The target is a C4-type zinc ribbon domain-containing protein from a Cloacimonadota bacterium.

Target sequence: MDKQLELLIMLHDLDLLLKEINNEKKAGFEVTEHKEELRKAKEKVIKGLEPTFLKRYEKLIDRYPRAVAPVIDGICYGCFVTLPTSFVVRKNKNEEVTICPYCGRFIYWFED

Starting nanobody, numbered sequentially rather than by an antibody scheme: QVQLQESGGGSVQAGGSLRLSCVASGSTSNIIDTDWYRQAPGKQRELVAGIFMLGRTDYGDFVKGRFTISRDNAKNTVYLQMDSLKPEDTAVYYCAAFGQEGKRYFRYYWGHGTQVTVSS

Co-folded model of the target and the binder:
Amino acid sequence: MDKQLELLIMLHDLDLLLKEINNEKKAGFEVTEHKEELRKAKEKVIKGLEPTFLKRYEKLIDRYPRAVAPVIDGICYGCFVTLPTSFVVRKNKNEEVTICPYCGRFIYWFED
Amino acid sequence: QVQLQESGGGSVQAGGSLRLSCVASGSTSNIIDTDWYRQAPGKQRELVAGIFMLGRTDYGDFVKGRFTISRDNAKNTVYLQMDSLKPEDTAVYYCAAFGQEGKRYFRYYWGHGTQVTVSS
Repeated sequence: MDKQLELLIMLHDLDLLLKEINNEKKAGFEVTEHKEELRKAKEKVIKGLEPTFLKRYEKLIDRYPRAVAPVIDGICYGCFVTLPTSFVVRKNKNEEVTICPYCGRFIYWFED
Repeated sequence: QVQLQESGGGSVQAGGSLRLSCVASGSTSNIIDTDWYRQAPGKQRELVAGIFMLGRTDYGDFVKGRFTISRDNAKNTVYLQMDSLKPEDTAVYYCAAFGQEGKRYFRYYWGHGTQVTVSS
């Protein structure tokens, strides 16, 4: 898997975990200690990202709940639209950063 | 290796209309999506509208149906039709594109901007 793609997936996972902690806090759960460790991990991932990809990620997360989505059975699970055949038959899946041509999210193939 | 040139800005009275154009040249087949942004003096740049490779469009919340983004692939041009203009729409409008030049090289390209002035 491409290193930048790995970092984008990790950044996405960390952001989802941070959102989940905030939701648990609203429900009366107290998890503040873990929040700081997740923020530190996120900062490490951001340092490894190319600035263009970080800028793209930030633009996407500002507009959508998700900036990175799996492709399963030729469908982008960010926008739930079937991808063109040219994307589905690509040779080097997950060996490069790929952008969904419909919604603009970063995409990866779930079982590459 | 993509150049963007905006045009169509100008002065108009409130309630009027303007059509902005963004002409792309160079390696235009590398463009994934194209957006319009605006920036008023002393304010942060904000997304106005975007159009993606397969034609999906997106709009900033303040647009409220007043603006329409569209594309003519034969002319490598993205348009912003602005109707029902308000004084608060006064800003420099920028065209921006996100492009892929090979497996790893992704880049944002920006035009120089076009001034839109809406008088009351």

All structures and binding outcomes here are computed predictions, not measurements.

## Mutant 1

The binder's Asp35 forms a salt bridge with target Lys59. In the binder's CDR3, Lys103 rests against target Glu96, and Phe106 against target Phe53 and Val97. Would you expect D35E+K103S+F106V to help engagement?

Result: No, it is predicted to hinder it. Glu35 and Ser103 keep their partners, but Val106 trades Val97 for target Thr52, and binder Asp33 loses its bridge to Lys59. Valine may fill this hydrophobic patch less well.

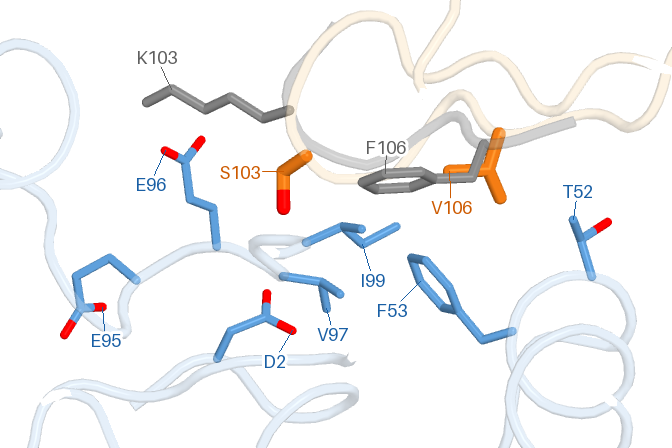
F106V and K103S near target Phe53, Glu96 and Val97, with old side chains gray, new ones orange and target residues blue. In every panel, a dashed line is a polar contact in that particular model; the text follows the consensus of the predictions, so the two can differ.

## Mutant 2

Besides the binder's Asp35 and Phe106, this mutant changes its CDR2 Met53, which touches target Pro101. Is D35N+M53F+F106Y an improvement over the working design, still the starting sequence?

Result: No, it is a large predicted step backward, with no reliable binding arrangement. Removing the charge facing Lys59 could contribute.

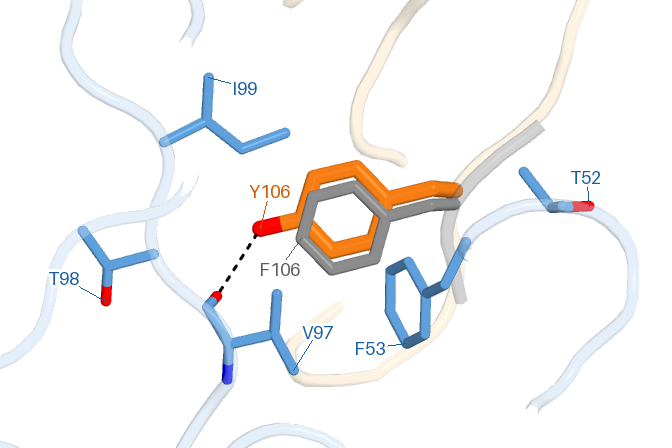
F106Y near target Phe53, Val97 and Ile99.

## Mutant 3

Binder Leu54 in CDR2 lies against target Pro84, Pro101 and Tyr102, and shares a backbone hydrogen bond with Pro101. Binder Arg107 only grazes target Thr52, while Asp35 pairs with target Lys59. Quick check on D35M+L54I+R107L: gain, loss or wash?

Result: A large predicted loss. The complex cannot be modelled confidently, so contacts offer no explanation.

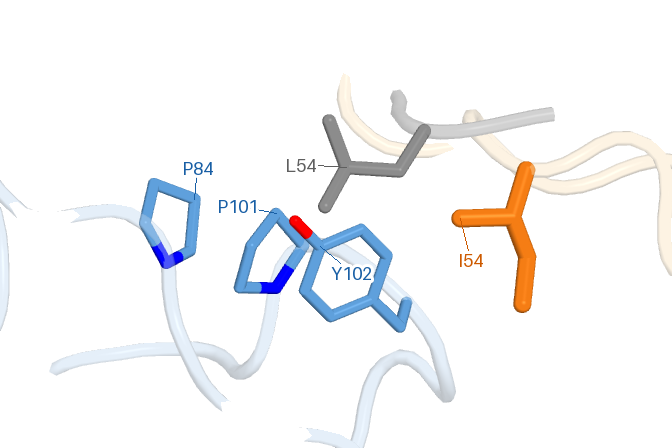
L54I near target Pro84, Pro101 and Tyr102.

## Mutant 4

The binder's Met53 and Leu54 both touch target Pro101, and its Asp35 bridges to target Lys59. Does D35Q+M53V+L54V retain less affinity than the working design?

Result: Yes, far less is predicted, with no dependable placement. All three mutants that neutralize position 35 fare this way, hinting that its charge matters, though each also alters CDR2.

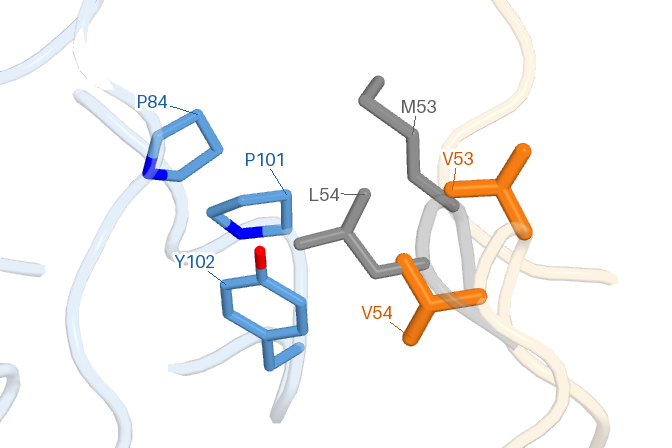
L54V and M53V near target Pro84, Pro101 and Tyr102.

## Mutant 5

Binder Arg104 forms salt bridges with target Asp2 and Glu50. Binder Leu54 covers the target's prolines, and Phe106 its Phe53 and Val97. Should L54W+R104N+F106L help engagement?

Result: No, it should hinder it in the model. Asn104 hydrogen-bonds to Asp2 and the Val97 backbone, but Trp54 loses the backbone bond to Pro101 and Leu106 leaves Val97. The bulky indole may displace CDR2.

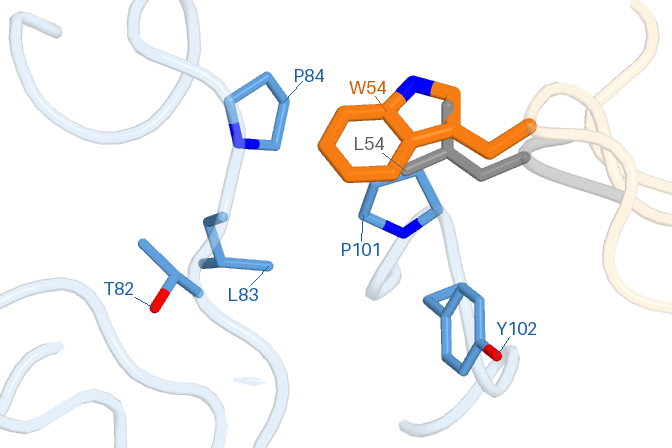
L54W near target Pro84, Pro101 and Tyr102.

## Mutant 6

Binder Tyr108 in CDR3 lies along the target helix at Thr52, Lys55 and Arg56. Binder Met53 touches target Pro101, and Lys103 target Glu96. Does M53V+K103W+Y108H improve on the working design?

Result: No, it is a predicted step backward. All three positions keep their partners, and Trp103 and His108 add hydrogen bonds. However, binder Leu54 loses its backbone bond to Pro101, which may outweigh them.

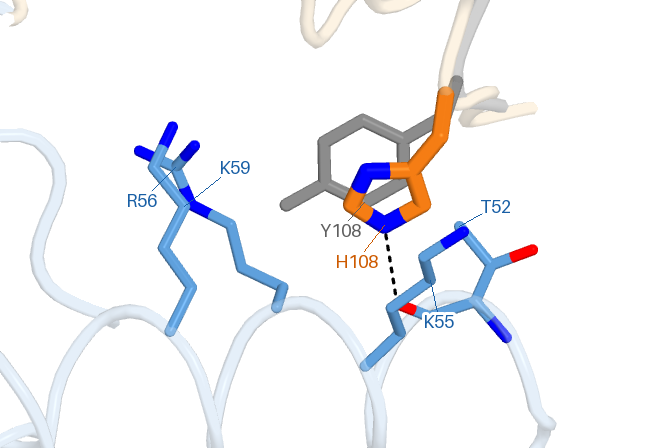
Y108H near target Thr52, Lys55 and Arg56.

## Mutant 7

Binder Asp33 in CDR1 bridges to target Arg56 and Lys59. Binder Phe52 sits against the target loop at Tyr102, Cys103 and Gly104, with Leu54 also touching Tyr102. Is D33E+F52W+L54Y a gain, loss or wash?

Result: A large predicted loss, with no trustworthy complex. Two enlarged side chains may crowd the same loop.

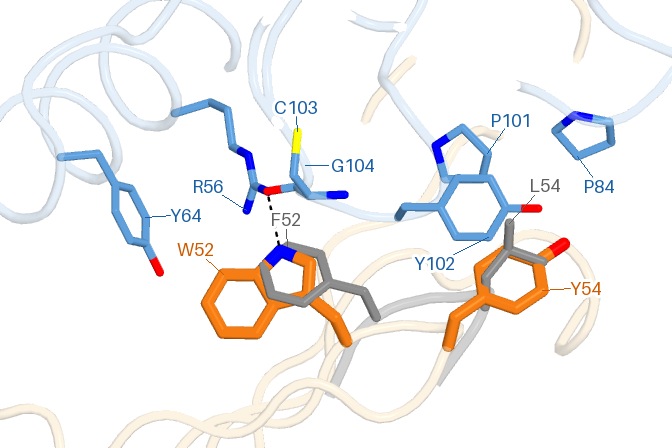
F52W and L54Y near target Pro101, Tyr102 and Cys103.

## Mutant 8

Binder Asp58 in CDR2 forms a salt bridge with target Arg63. Does D58Y retain less affinity than the working design?

Result: Yes, much less is predicted. Tyr58 touches Arg63 and hydrogen-bonds to target Lys59, but the salt bridge disappears, as does binder Leu54's backbone bond to Pro101. This lone mutation suggests that a large neutral ring is a poor substitute for an acid here.

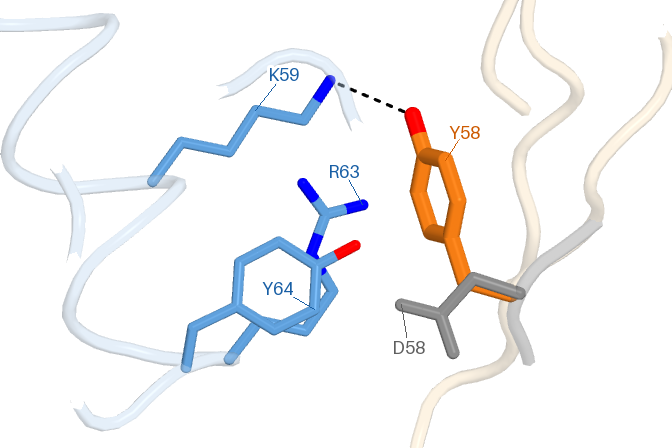
D58Y near target Lys59, Arg63 and Tyr64.

## Mutant 9

Binder Ile32 in CDR1 contacts target Ile99. Would you expect I32T to help engagement?

Result: No, predicted engagement seems unaffected, and the mutation is not kept. Thr32 still reaches Ile99, so a smaller branched side chain apparently suffices.

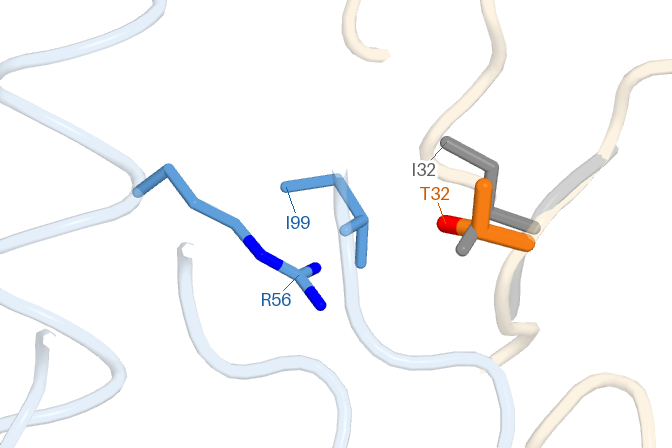
I32T near target Arg56 and Ile99.

## Mutant 10

Binder Phe98 in CDR3 nestles among target Thr52, Arg56 and Ile99. Binder Arg104 pairs with target Asp2 and Glu50, and Tyr108 lines the helix. Is F98W+R104T+Y108D an improvement?

Result: No, it is a predicted setback. Asp108 bridges to target Lys55, but Trp98 shifts from Ile99 toward Lys55 and Lys59, and Thr104 merely brushes target Phe53. Lost hydrophobic contact may be partly responsible.

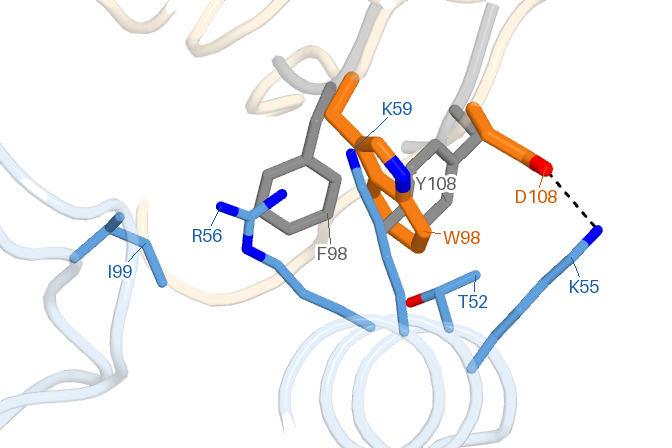
F98W and Y108D near target Lys55, Arg56, Lys59 and Ile99.

## Mutant 11

The binder's Asp33 pairs with target Arg56 and Lys59, and its Asp58 with target Arg63. Its Phe52 covers target Tyr102 through Gly104. Quick check on D33E+F52L+D58E: gain, loss or wash?

Result: A predicted gain, and this becomes the working design. Glu33 keeps its bridges and adds Arg63. Glu58 lies against Arg63 and hydrogen-bonds to target Tyr64, while Leu52 retains Tyr102 and Cys103. Longer acids may reach across the basic helix better, though no mutation is isolated.

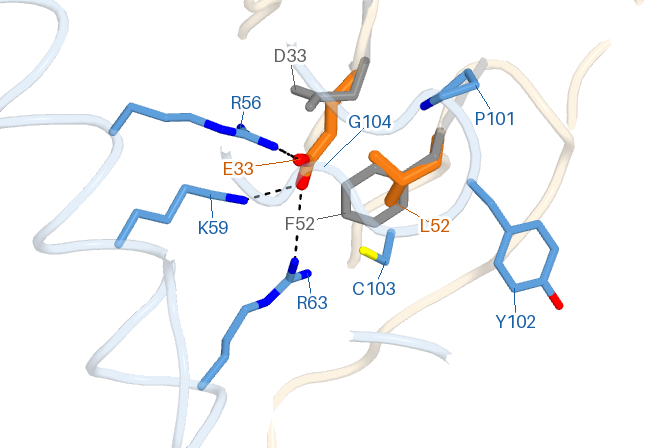
F52L and D33E near target Arg56, Lys59, Arg63, Tyr102 and Cys103.

## Mutant 12

Binder Leu54 holds target Pro101 and Tyr102, Glu58 meets target Arg63 and Tyr64, and Tyr108 lines the helix. Does L54Q+E58Q+Y108L retain less affinity than the new working design?

Result: Yes, far less is expected. Gln54 loses the backbone bond to Pro101, Gln58 hydrogen-bonds to Arg63 but leaves Tyr64, and Leu108 hardly reaches the helix. As with D58Y, removing the acid may be costly.

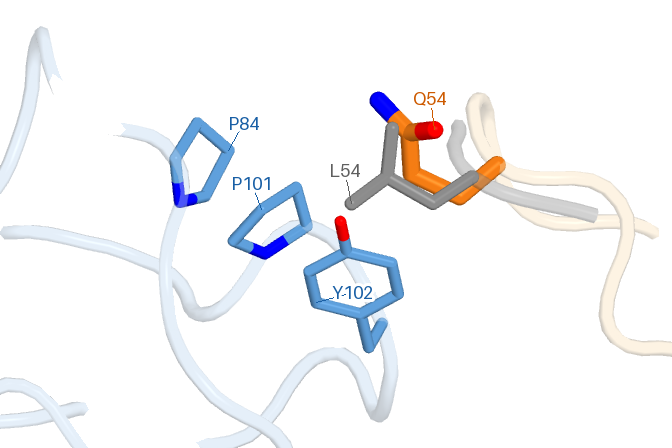
L54Q near target Pro84, Pro101 and Tyr102.

## Mutant 13

Binder Phe98 now contacts target Arg56 and Ile99. Binder Arg107 skims target Thr52, and Tyr108 lies along the same helix. Should F98S+R107N+Y108F help engagement?

Result: No, it should hinder it severely, and the model finds no convincing arrangement. Serine could leave a gap where the ring at 98 sat.

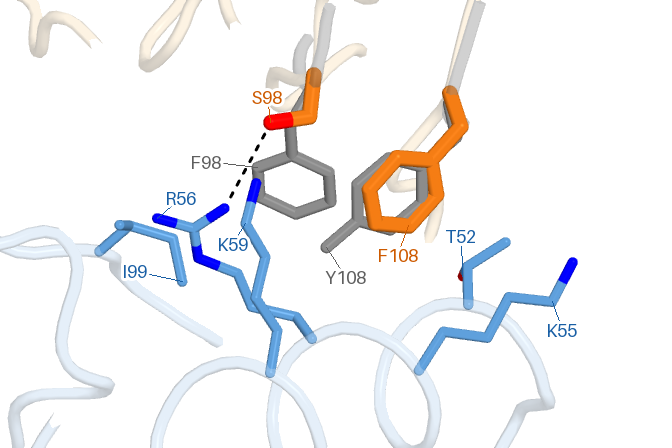
Y108F and F98S near target Thr52, Lys55, Arg56 and Ile99.

## Mutant 14

Binder Glu33 bridges to target Arg56, Lys59 and Arg63. Binder Leu52 touches target Tyr102 and Cys103, and Tyr108 the helix. Does E33D+L52I+Y108A improve on the working design?

Result: No, it is a big predicted step backward. Ile52 keeps its partners, but Asp33 falls short of Arg63 and Ala108 only skims Thr52. Thinner contact with the helix is a plausible cause.

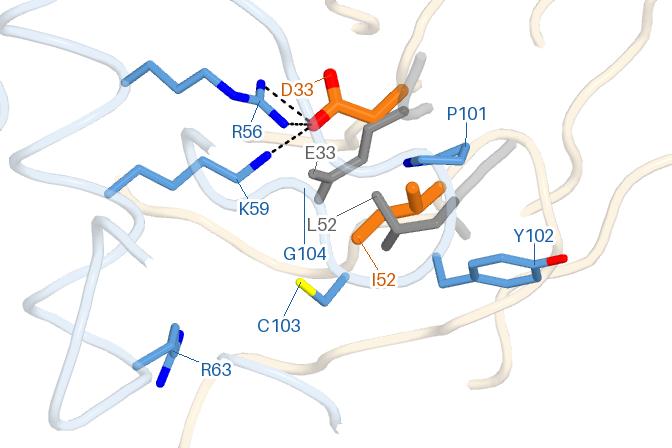
L52I and E33D near target Arg56, Lys59, Arg63, Tyr102 and Cys103.

## Mutant 15

In the working design, binder Met53 only grazes target Pro101, and Arg104 only grazes target Glu50. Binder Phe98 sits against target Arg56 and Ile99. Is M53L+F98L+R104Y a gain, loss or wash?

Result: A large predicted loss, without a credible complex. Phe98 has the most contact to lose, making its replacement a suspect.

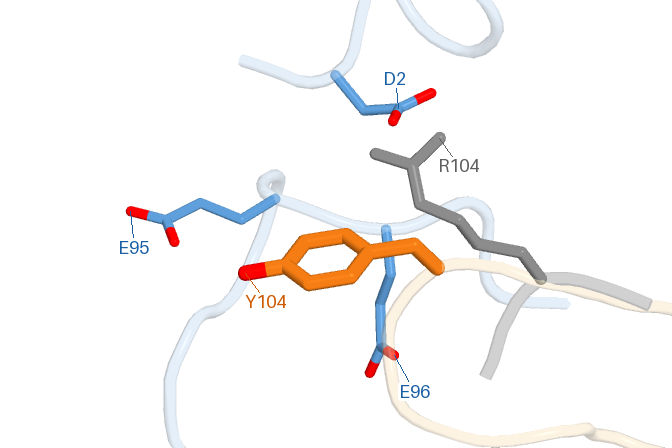
R104Y near target Asp2, Glu95 and Glu96.

## Mutant 16

Binder Lys103 rests against target Glu96. Does K103R retain less affinity than the working design?

Result: No, predicted affinity is about the same, and Lys103 stays. Arg103 keeps the charge and only brushes Glu96, suggesting that close contact there matters little.

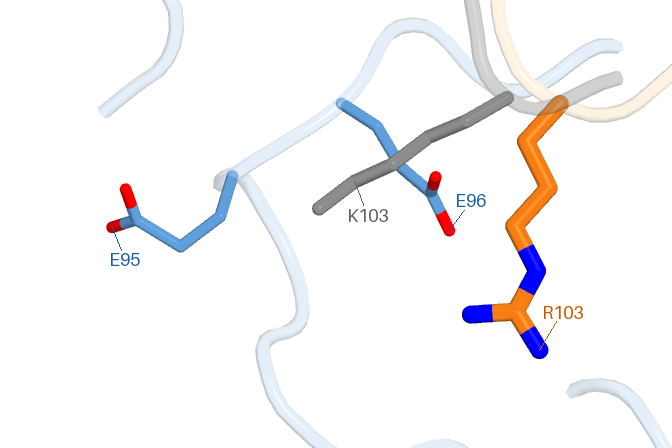
K103R near target Glu95 and Glu96.

## Mutant 17

Binder Arg104 makes only glancing contact with target Glu50. Would you expect R104S to help engagement?

Result: Yes, it is predicted to help, and it joins the working design. Ser104 hydrogen-bonds to target Asp2 and the backbone of target Val97, and tucks against Val97. A small polar group seems to fit where arginine contributed little. Asn104 made similar bonds in mutant 5, where the other mutations may have masked a benefit.

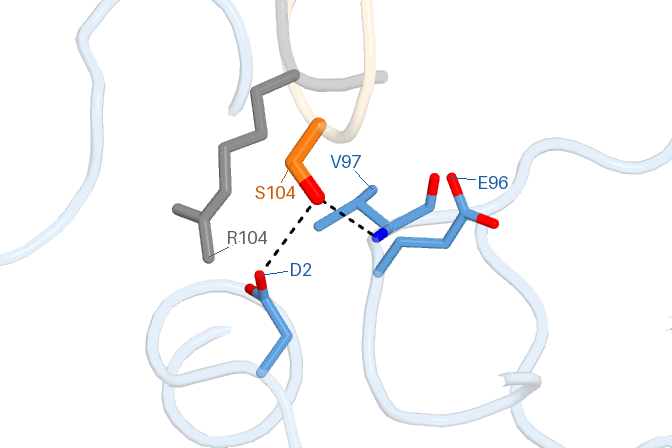
R104S near target Asp2, Glu96 and Val97.

## Mutant 18

Binder Gly99 has no steady target contact, Lys103 touches target Glu96, and Tyr108 lies along target Thr52, Lys55 and Arg56. Is G99V+K103R+Y108D an improvement over the working design?

Result: Yes, a predicted improvement, and all three are kept. Arg103 adds target Asn92, Val99 makes no lasting contact, and Asp108 only grazes Thr52 and Lys55. The binder's framework Tyr37 and Leu47 now engage target Lys59, and its Glu33 regains a bridge to Arg63. Valine might stiffen CDR3 and aspartate suit the basic helix, but the contacts do not settle which mutation helps.

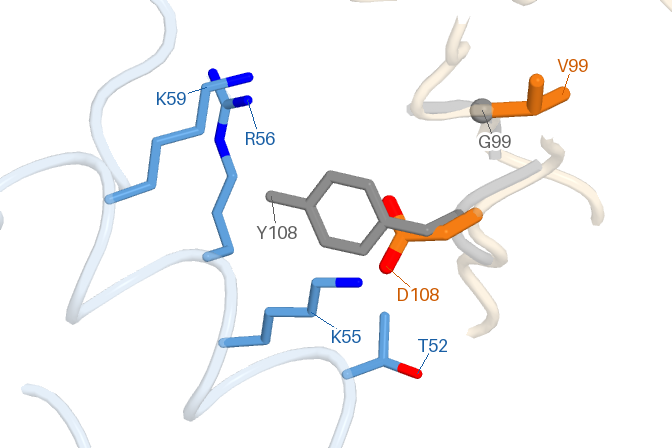
Y108D and G99V near target Thr52, Lys55, Arg56 and Lys59.

## What this target wants

The best design is mutant 18, predicted to bind far better than the start, with a confidently modelled interface. It carries D33E+F52L+D58E+G99V+K103R+R104S+Y108D.

Final sequence: QVQLQESGGGSVQAGGSLRLSCVASGSTSNIIETDWYRQAPGKQRELVAGILMLGRTEYGDFVKGRFTISRDNAKNTVYLQMDSLKPEDTAVYYCAAFVQEGRSYFRDYWGHGTQVTVSS

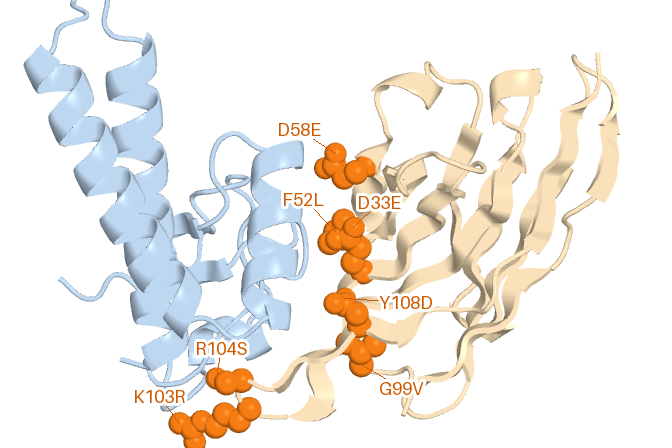
The final complex, with the target pale blue, the binder pale orange and side chains that differ from the start as orange spheres.

The predictions favor acids facing the target's helical Arg56, Lys59 and Arg63: glutamate at binder positions 33 and 58, and aspartate at 35. Against the target loop around Pro101 and Tyr102, they favor leucines at binder positions 52 and 54, with the backbone bond to Pro101 intact.

In CDR3, they favor Phe98 against target Arg56 and Ile99, Phe106 against target Phe53 and Val97, and a small polar serine at 104. Binder position 32 tolerates threonine, 103 takes lysine or arginine, and 108 can do without its ring in the company of Val99 and Arg103.

The predictions argue against neutralizing the binder's acids, enlarging positions 52 or 54, or replacing Phe98 or Phe106. Only the warning against tyrosine at 58 rests on a single mutation; the others are inferred from combinations.